# Designing a nanobody against a DUF6883 protein

How does a binder grip a site where oily side chains lie among charged ones? The target, a bacterial DUF6883 domain-containing protein, offers strands and loops that mix both. Covering a nonpolar group is usually favorable, but covering a charge is costly unless it finds a partner. All structures and binding outcomes here come from computer prediction, and none has been tested in an assay.

Target: MKLPHADRLEIPKAKVVEYLLSSTHRAGRGKAGFFSAFGFQVSSWEALADALRQQARDNAVTLSEDTPFGTRYVIEGPLAASNGRQLQVRTVWFIDEGGQVPRFVTAYPLKRRMP

Starting nanobody: QVQLVESGGGLVQAGGSLRLSCAASGRTDSIKIMGWFRQAPGKEREIVGAILLEIDKTYYADSVRGRVTISRDYAQNTVYLQMNSLKPEDTAVYYCAALLAYSVTRADLARAMNYWGQGTQVTVSS

This is the structural model for those sequences.
């Protein structure tokens, strides 16, 4: 199954710039090292946002979970870097109850052969 | 094992504001939902609001909508309840609670909570 409404993905700039690519964010700084090693930079944050959207469109939903307030979707698969390399990532998306727009929640690096 | 400790309660005049804190310790990375509940004397415990921690999605009961805000501090594993425009009817013991699962209805949130704090008293005088 694919992410519903994958043509309308919402990725707040702050999630990319202030979390995924922030070397000082306590929860995100390990992720920033991971993405920067593949050439993603704050100055061109849209490239990472576009790669996240494409990863979500190209891969099947690994897990969907109903919550009291909406549905959580997990998507595991390759994310293409601009230098032609592929990173394995887990992205998390949320559709609010009664809503139709998947909103980006977070991304996790995956190690080779990680579930 | 999760331990929850509420703080920030006290006496406040009607129209005033108060900020409650819930510090979580132990296996906090397993917590999916945090909730704030309250119980006035002679009444049943009722939900005030809840937050889905990973998603940062909040929910508020109709009786408090527009007057409260739930927020969190990742660095300290702390969830806050900011209460404004307080009324005497808000007088209650306020409890923080944690739930380790998503698969639950809104109506069942109180029953489903895995861990509860000891509570903190909020008294609103007119």
């Amino acid at each position: 199954m694919k992410l519903p409404h994958a043509d309308r993905l919402e990725i707040p700039k702050a999630k990319v710039v202030e979390y995924l690519l922030s070397s000082t964010h306590r929860a995100g700084r390990g992720k920033a090292g991971f993405f920067s090693a593949f050439g993603f930079q704050v100055s061109s944050w849209e490239a990472l946002a576009d790669a996240l959207r494409q990863q979500a469109r190209d891969n099947a939903v690994t897990l969907s979970e109903d919550t009291p307030f909406g549905t959580r979707y997990v998507i595991e698969g390759p994310l293409a870097a601009s230098n032609g390399r592929q990173l394995q990532v887990r992205t998390v998306w949320f559709i609010d109850e009664g809503g139709q727009v998947p909103r980006f929640v977070t991304a996790y690096p995956l190690k080779r052969r990680m579930p | 094992q999760v331990q929850l400790v509420e703080s920030g309660g006290g006496l406040v005049q009607a129209g005033g504001s108060l900020r409650l804190s819930c510090a979580a310790s132990g296996r906090t990375d397993s917590i999916k939902i945090m909730g704030w509940f309250r119980q006035a004397p002679g009444k049943e415990r009722e939900i005030v609001g809840a937050i889905l921690l990973e998603i940062d999605k909040t929910y508020y009961a109709d009786s408090v909508r527009g007057r409260v805000t739930i927020s969190r501090d990742y660095a300290q594993n702390t969830v806050y309840l900011q209460m404004n425009s307080l009324k005497p009817e808000d007088t209650a013991v306020y409890y923080c609670a944690a739930l380790l699962a998503y698969s639950v209805t809104r109506a069942d949130l109180a029953r489903a909570m895995n861990y509860w704090g000891q509570g903190t008293q909020v008294t609103v005088s007119s």

Residues are numbered sequentially along each chain, not by an antibody scheme. All mutations are in the binder, and the starting nanobody is the first running best.

## Design 1: K57Y

Lys57 in CDR2 forms a salt bridge with target Asp96. Can an aromatic ring take its place?

Result: Predicted affinity is lower, and Lys57 stays. Tyrosine rests against target Phe69 and Asp96, but this packing probably does not repay the lost charge pair.

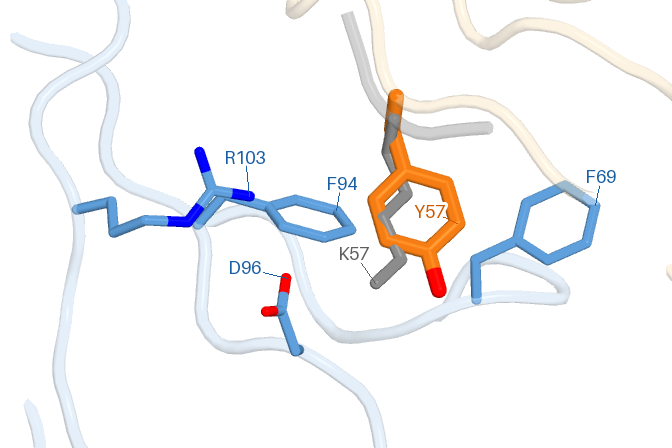
K57Y near target Phe69, Phe94, Asp96 and Arg103, with the old side chain gray, the new one orange and target residues blue. In every panel, a dashed line is a polar contact in that particular model; the text follows the consensus of the predictions, so the two can differ.

## Design 2: S103Y

Ser103 in CDR3 only grazes target Asp66. What does a larger side chain do here?

Result: The mutation is predicted to be strongly deleterious and is dropped. Tyrosine also just brushes Asp66, while CDR2 contacts shift, including the loss of Glu54's hydrogen bond to target Tyr108. The ring may disturb the fit, though the contacts do not explain so large a penalty.

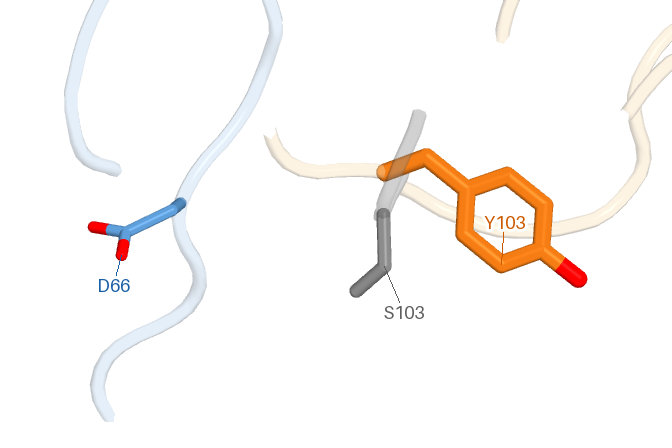
S103Y beside target Asp66.

## Design 3: K57R, Y59H, Y102D

In CDR2, Lys57 pairs with target Asp96 and Tyr59 lies against target Phe69. Tyr102 in CDR3 covers target Thr67 and Arg72. How do the three replacements fare together?

Result: The design is far inferior by the score and is set aside. No reliable bound arrangement emerges. Losing both tyrosines' packing could matter, but no single mutation can be blamed.

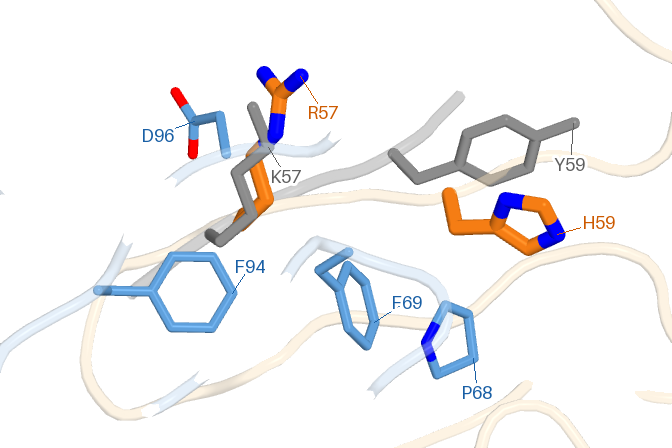
K57R and Y59H with target Pro68, Phe69, Phe94 and Asp96.

## Design 4: E54D, Y59H, R106V

Glu54 in CDR2 makes a salt bridge with target Arg72 and a hydrogen bond to target Tyr108, and Tyr59 touches target Phe69. Arg106 in CDR3 lies on the target's Pro68 and Phe69, hydrogen-bonds to the Pro68 backbone and pairs with Glu97. Will shorter side chains serve?

Result: Predicted affinity is much lower, so none is kept. Asp54 retains the salt bridge and touches target Val105 but misses Tyr108, and His59 still meets Phe69. Val106 keeps only the packing on Pro68. Its lost polar bonds are a plausible cause, though not an isolated one.

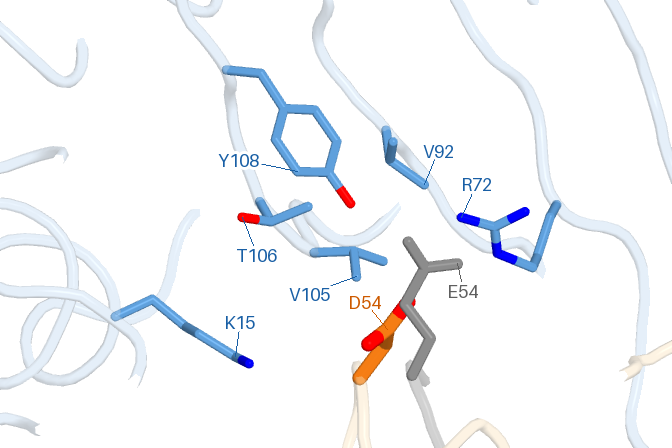
E54D among target Lys15, Arg72, Val92, Val105, Thr106 and Tyr108.

## Design 5: A50M, E54V, R106V

Ala50 in CDR2 touches target Phe69, while Glu54 and Arg106 pair with target Arg72 and Glu97, respectively. What happens with hydrophobic replacements at all three?

Result: The combination is predicted to be highly deleterious, and the running best stands. The binder's placement is too uncertain to read contacts. Valine cannot form either salt bridge, which may contribute.

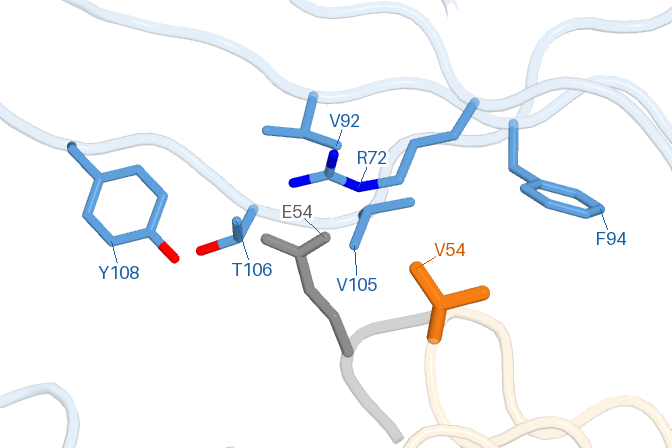
E54V with target Arg72, Val92, Phe94, Val105, Thr106 and Tyr108.

## Design 6: I33Y, E54S, Y59S

Ile33 in CDR1 rests on target Pro68, Glu54 pairs with target Arg72, and Tyr59 meets target Phe69. What follows from enlarging the first and shrinking the others?

Result: Predicted affinity is far lower, with no dependable model of the complex, and the mutations are discarded. Crowding at Pro68 or the missing charge at position 54 could be responsible.

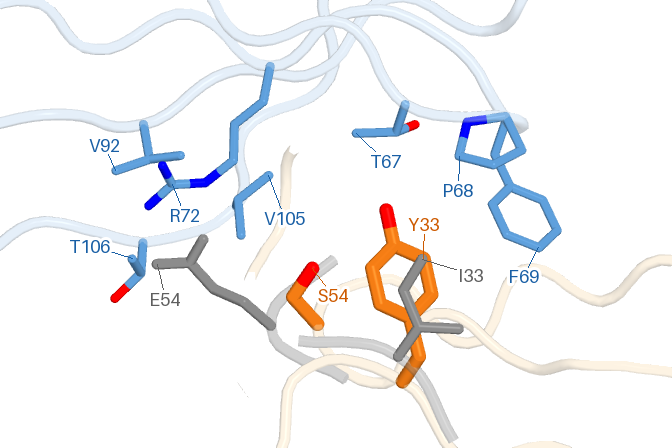
E54S and I33Y near target Thr67, Pro68, Phe69, Arg72 and Val92.

## Design 7: L52Q

Leu52 in CDR2 nestles against target Thr67, Phe69 and Phe94. Does a polar amide suit this spot?

Result: The mutation is predicted to be neutral, so Leu52 remains. Glutamine keeps the packing on Thr67 and Phe69 and adds a hydrogen bond to Thr67. That bond may offset the losses, which include contact with Phe94.

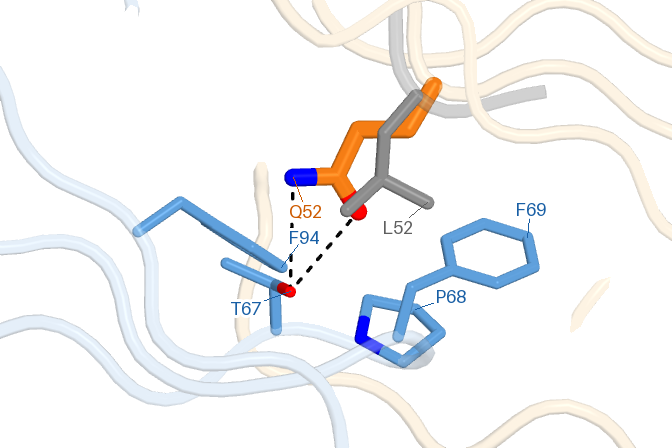
L52Q with target Thr67, Pro68, Phe69 and Phe94.

## Design 8: L52M

Leu52 is a branched side chain touching target Thr67, Phe69 and Phe94. How does unbranched methionine compare?

Result: Predicted affinity is about the same, and the running best is unchanged. Methionine reaches the same residues, with some reshuffling nearby. Similar size and hydrophobicity probably make it an even trade.

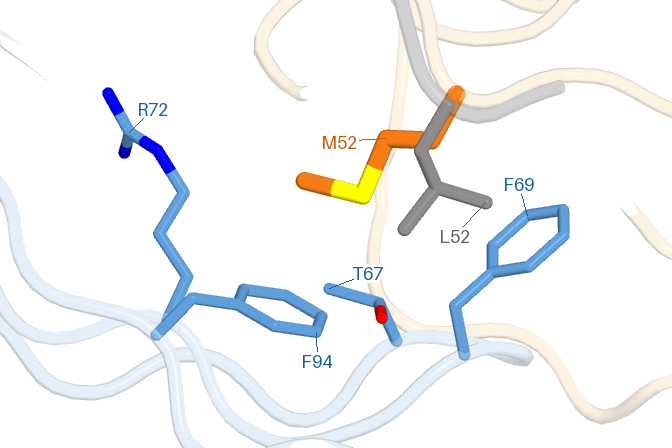
L52M with target Thr67, Phe69, Arg72 and Phe94.

## Design 9: Y59G

The ring of Tyr59 lies against target Phe69. What if the side chain is removed altogether?

Result: This design is superior by the score and becomes the running best. Gly59 hardly reaches Phe69, and some other contacts lapse, including Glu54's bond to target Tyr108. However, Val104 in CDR3 gains a backbone-to-backbone hydrogen bond with target Asp66. Glycine's extra room or flexibility may let the binder settle into that pairing.

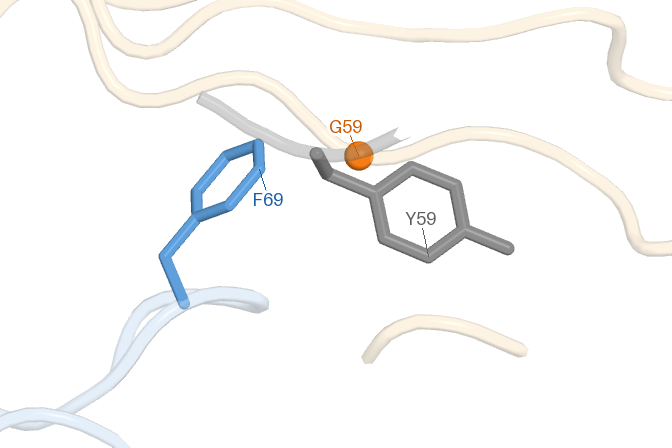
Y59G beside target Phe69.

## Design 10: K57R, Y102T, V104T

Lys57 now touches target Phe69 as well as pairing with Asp96. Tyr102 covers target Glu65, Thr67 and Arg72, and Val104 bonds to the target's Asp66 backbone and rests on Pro68. Can arginine and two threonines do these jobs?

Result: Predicted affinity is much lower, and the design is not kept. No trustworthy binding geometry appears. Like design 3, it carries K57R and loses the Tyr102 ring, so either could be the cause, as could V104T.

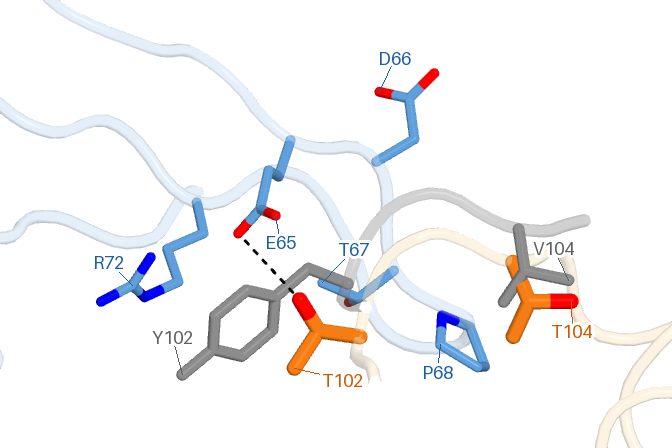
Y102T and V104T along target Glu65, Asp66, Thr67, Pro68 and Arg72.

## Design 11: D56E, D108G, A110L

Asp56 in CDR2, and Asp108 and Ala110 in CDR3, make no lasting contact with the target. Does changing them matter?

Result: Together the mutations are predicted to be beneficial, and all three join Y59G in the running best. The new residues also lack steady contacts. Elsewhere, Leu52 regains target Thr67, and Glu54 touches target Thr106 and recovers its bond to Tyr108. The effect is probably indirect, perhaps through loop shape, and cannot be assigned to one mutation.

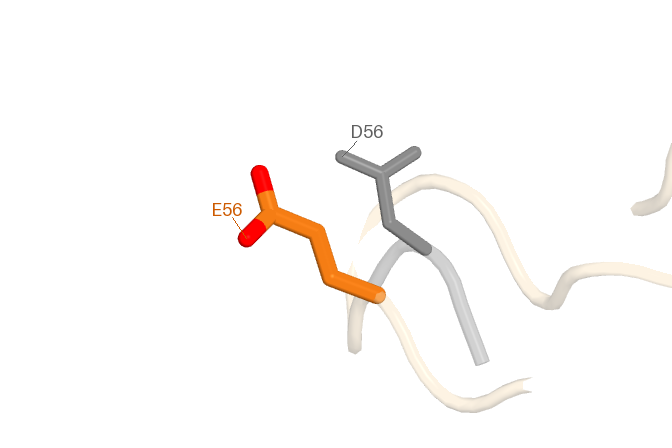
D56E, with no target residue close enough to draw.

## Design 12: A50S, R106W, L109I

Ala50 touches target Phe69, and Leu109 in CDR3 now meets target Pro68. Arg106 engages the target's Pro68, Phe69 and Glu97. How do a hydroxyl, a large ring and a differently branched chain fit?

Result: The design is inferior by the score, so the running best holds. Ser50 and Ile109 only skim their partners, and Trp106 keeps just the packing on Pro68. Looser packing and the loss of arginine's polar bonds may both contribute.

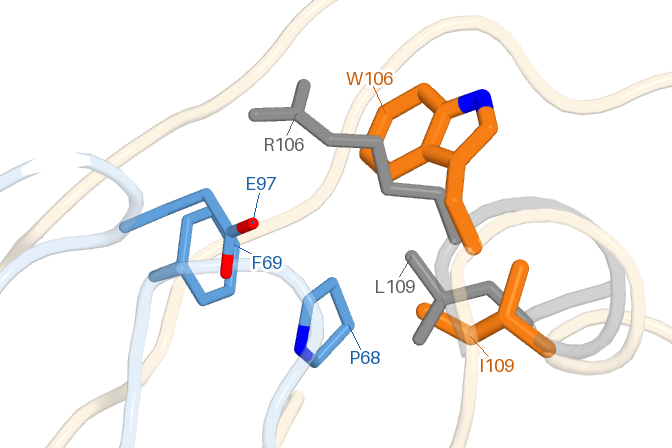
R106W and L109I by target Pro68, Phe69 and Glu97.

## Design 13: L52Y

Leu52 again lies against target Thr67, Phe69 and Phe94. Would a ring suit these partly aromatic surroundings?

Result: Tyrosine is predicted to be severely deleterious, and leucine stays. The complex cannot be modelled with confidence. Since glutamine and methionine are tolerated in earlier designs, the rigid ring is probably too bulky.

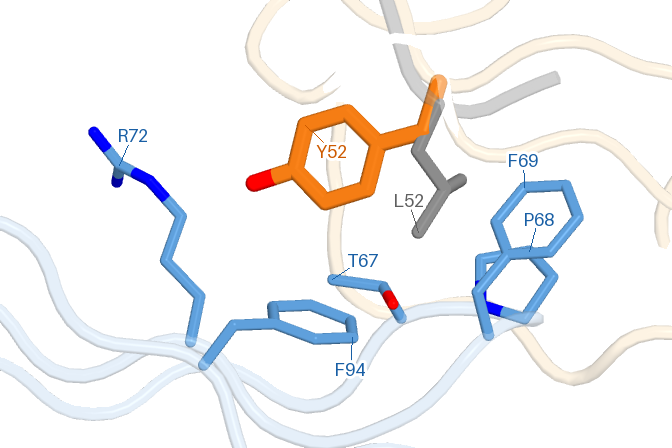
L52Y among target Thr67, Pro68, Phe69, Arg72 and Phe94.

## Design 14: G59Y

Gly59 makes only faint contact with target Phe69. How does the original tyrosine behave in the present background?

Result: Predicted affinity is far lower, and Gly59 is retained. The ring returns to Phe69, but Ala50 loses its contact there and Val104 loses its backbone bond to target Asp66. This mirrors design 9 and suggests that tyrosine hinders that pairing.

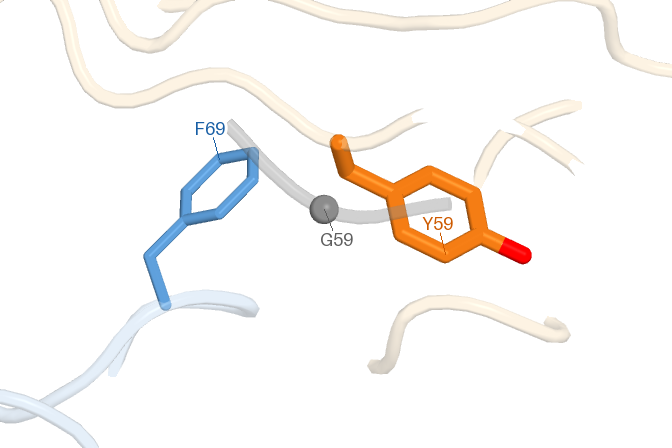
G59Y beside target Phe69.

## Design 15: R106N

Arg106 lies across the target's Pro68 and Phe69, bonding to the Pro68 backbone and pairing with Glu97. Is a short, uncharged polar side chain enough?

Result: By the score, the design is inferior, and Arg106 stays. Asparagine makes no sustained target contact, and Ala50 and Glu54 also lose some of theirs. Arginine's reach and charge both seem useful, consistent with the designs carrying valine or tryptophan here.

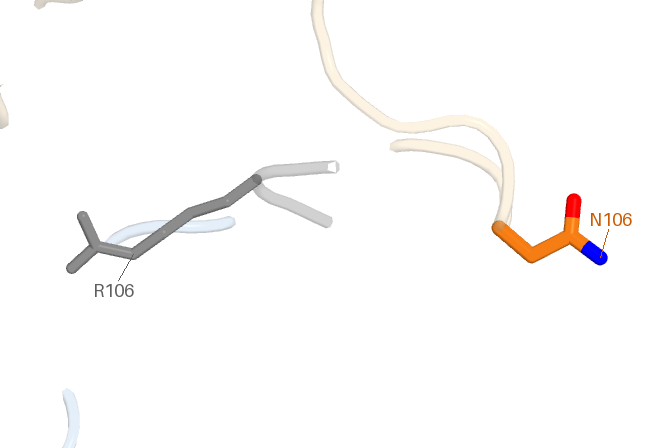
R106N, with the old binder laid onto the new pose and no target residue close enough to draw.

## What this target wants from a binder

The overall best is design 11, carrying D56E, Y59G, D108G and A110L. Its predicted affinity is much higher than the starting nanobody's, and its interface is modelled with confidence.

Final nanobody: QVQLVESGGGLVQAGGSLRLSCAASGRTDSIKIMGWFRQAPGKEREIVGAILLEIEKTGYADSVRGRVTISRDYAQNTVYLQMNSLKPEDTAVYYCAALLAYSVTRAGLLRAMNYWGQGTQVTVSS

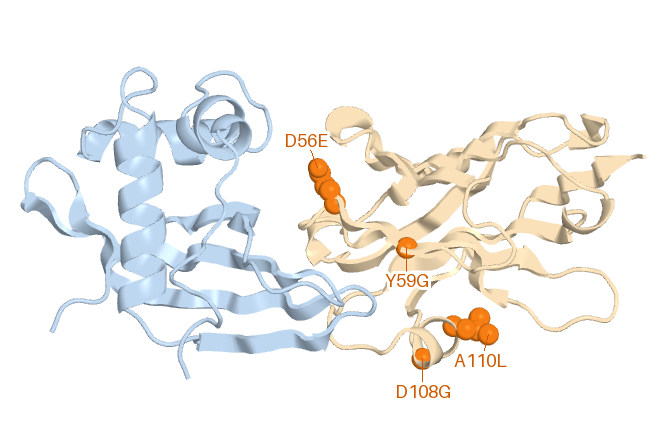
The final complex, with the target pale blue, the binder pale orange and side chains that differ from the start as orange spheres.

The predictions favor modest nonpolar side chains around the target's Pro68, Phe69 and Phe94. Binder Ile33, Val104 and Leu109 meet Pro68, Ala50 and Leu52 meet Phe69, and Leu52 and Ile55 meet Phe94. Position 52 also accepts methionine or glutamine.

Around this patch, they favor complementary charges: binder Lys57 for target Asp96, Arg106 for target Glu97 and Glu54 for target Arg72, which binder Tyr102 also covers. Single mutations support Lys57 and Arg106, whereas Glu54 and Tyr102 are changed only in combinations.

Finally, they favor glycine at binder position 59, which accompanies a backbone bond between Val104 and target Asp66, and the trio Glu56, Gly108 and Leu110, which seems to act indirectly. They disfavor giving up salt bridges and placing tyrosine at binder positions 52, 57, 59 or 103.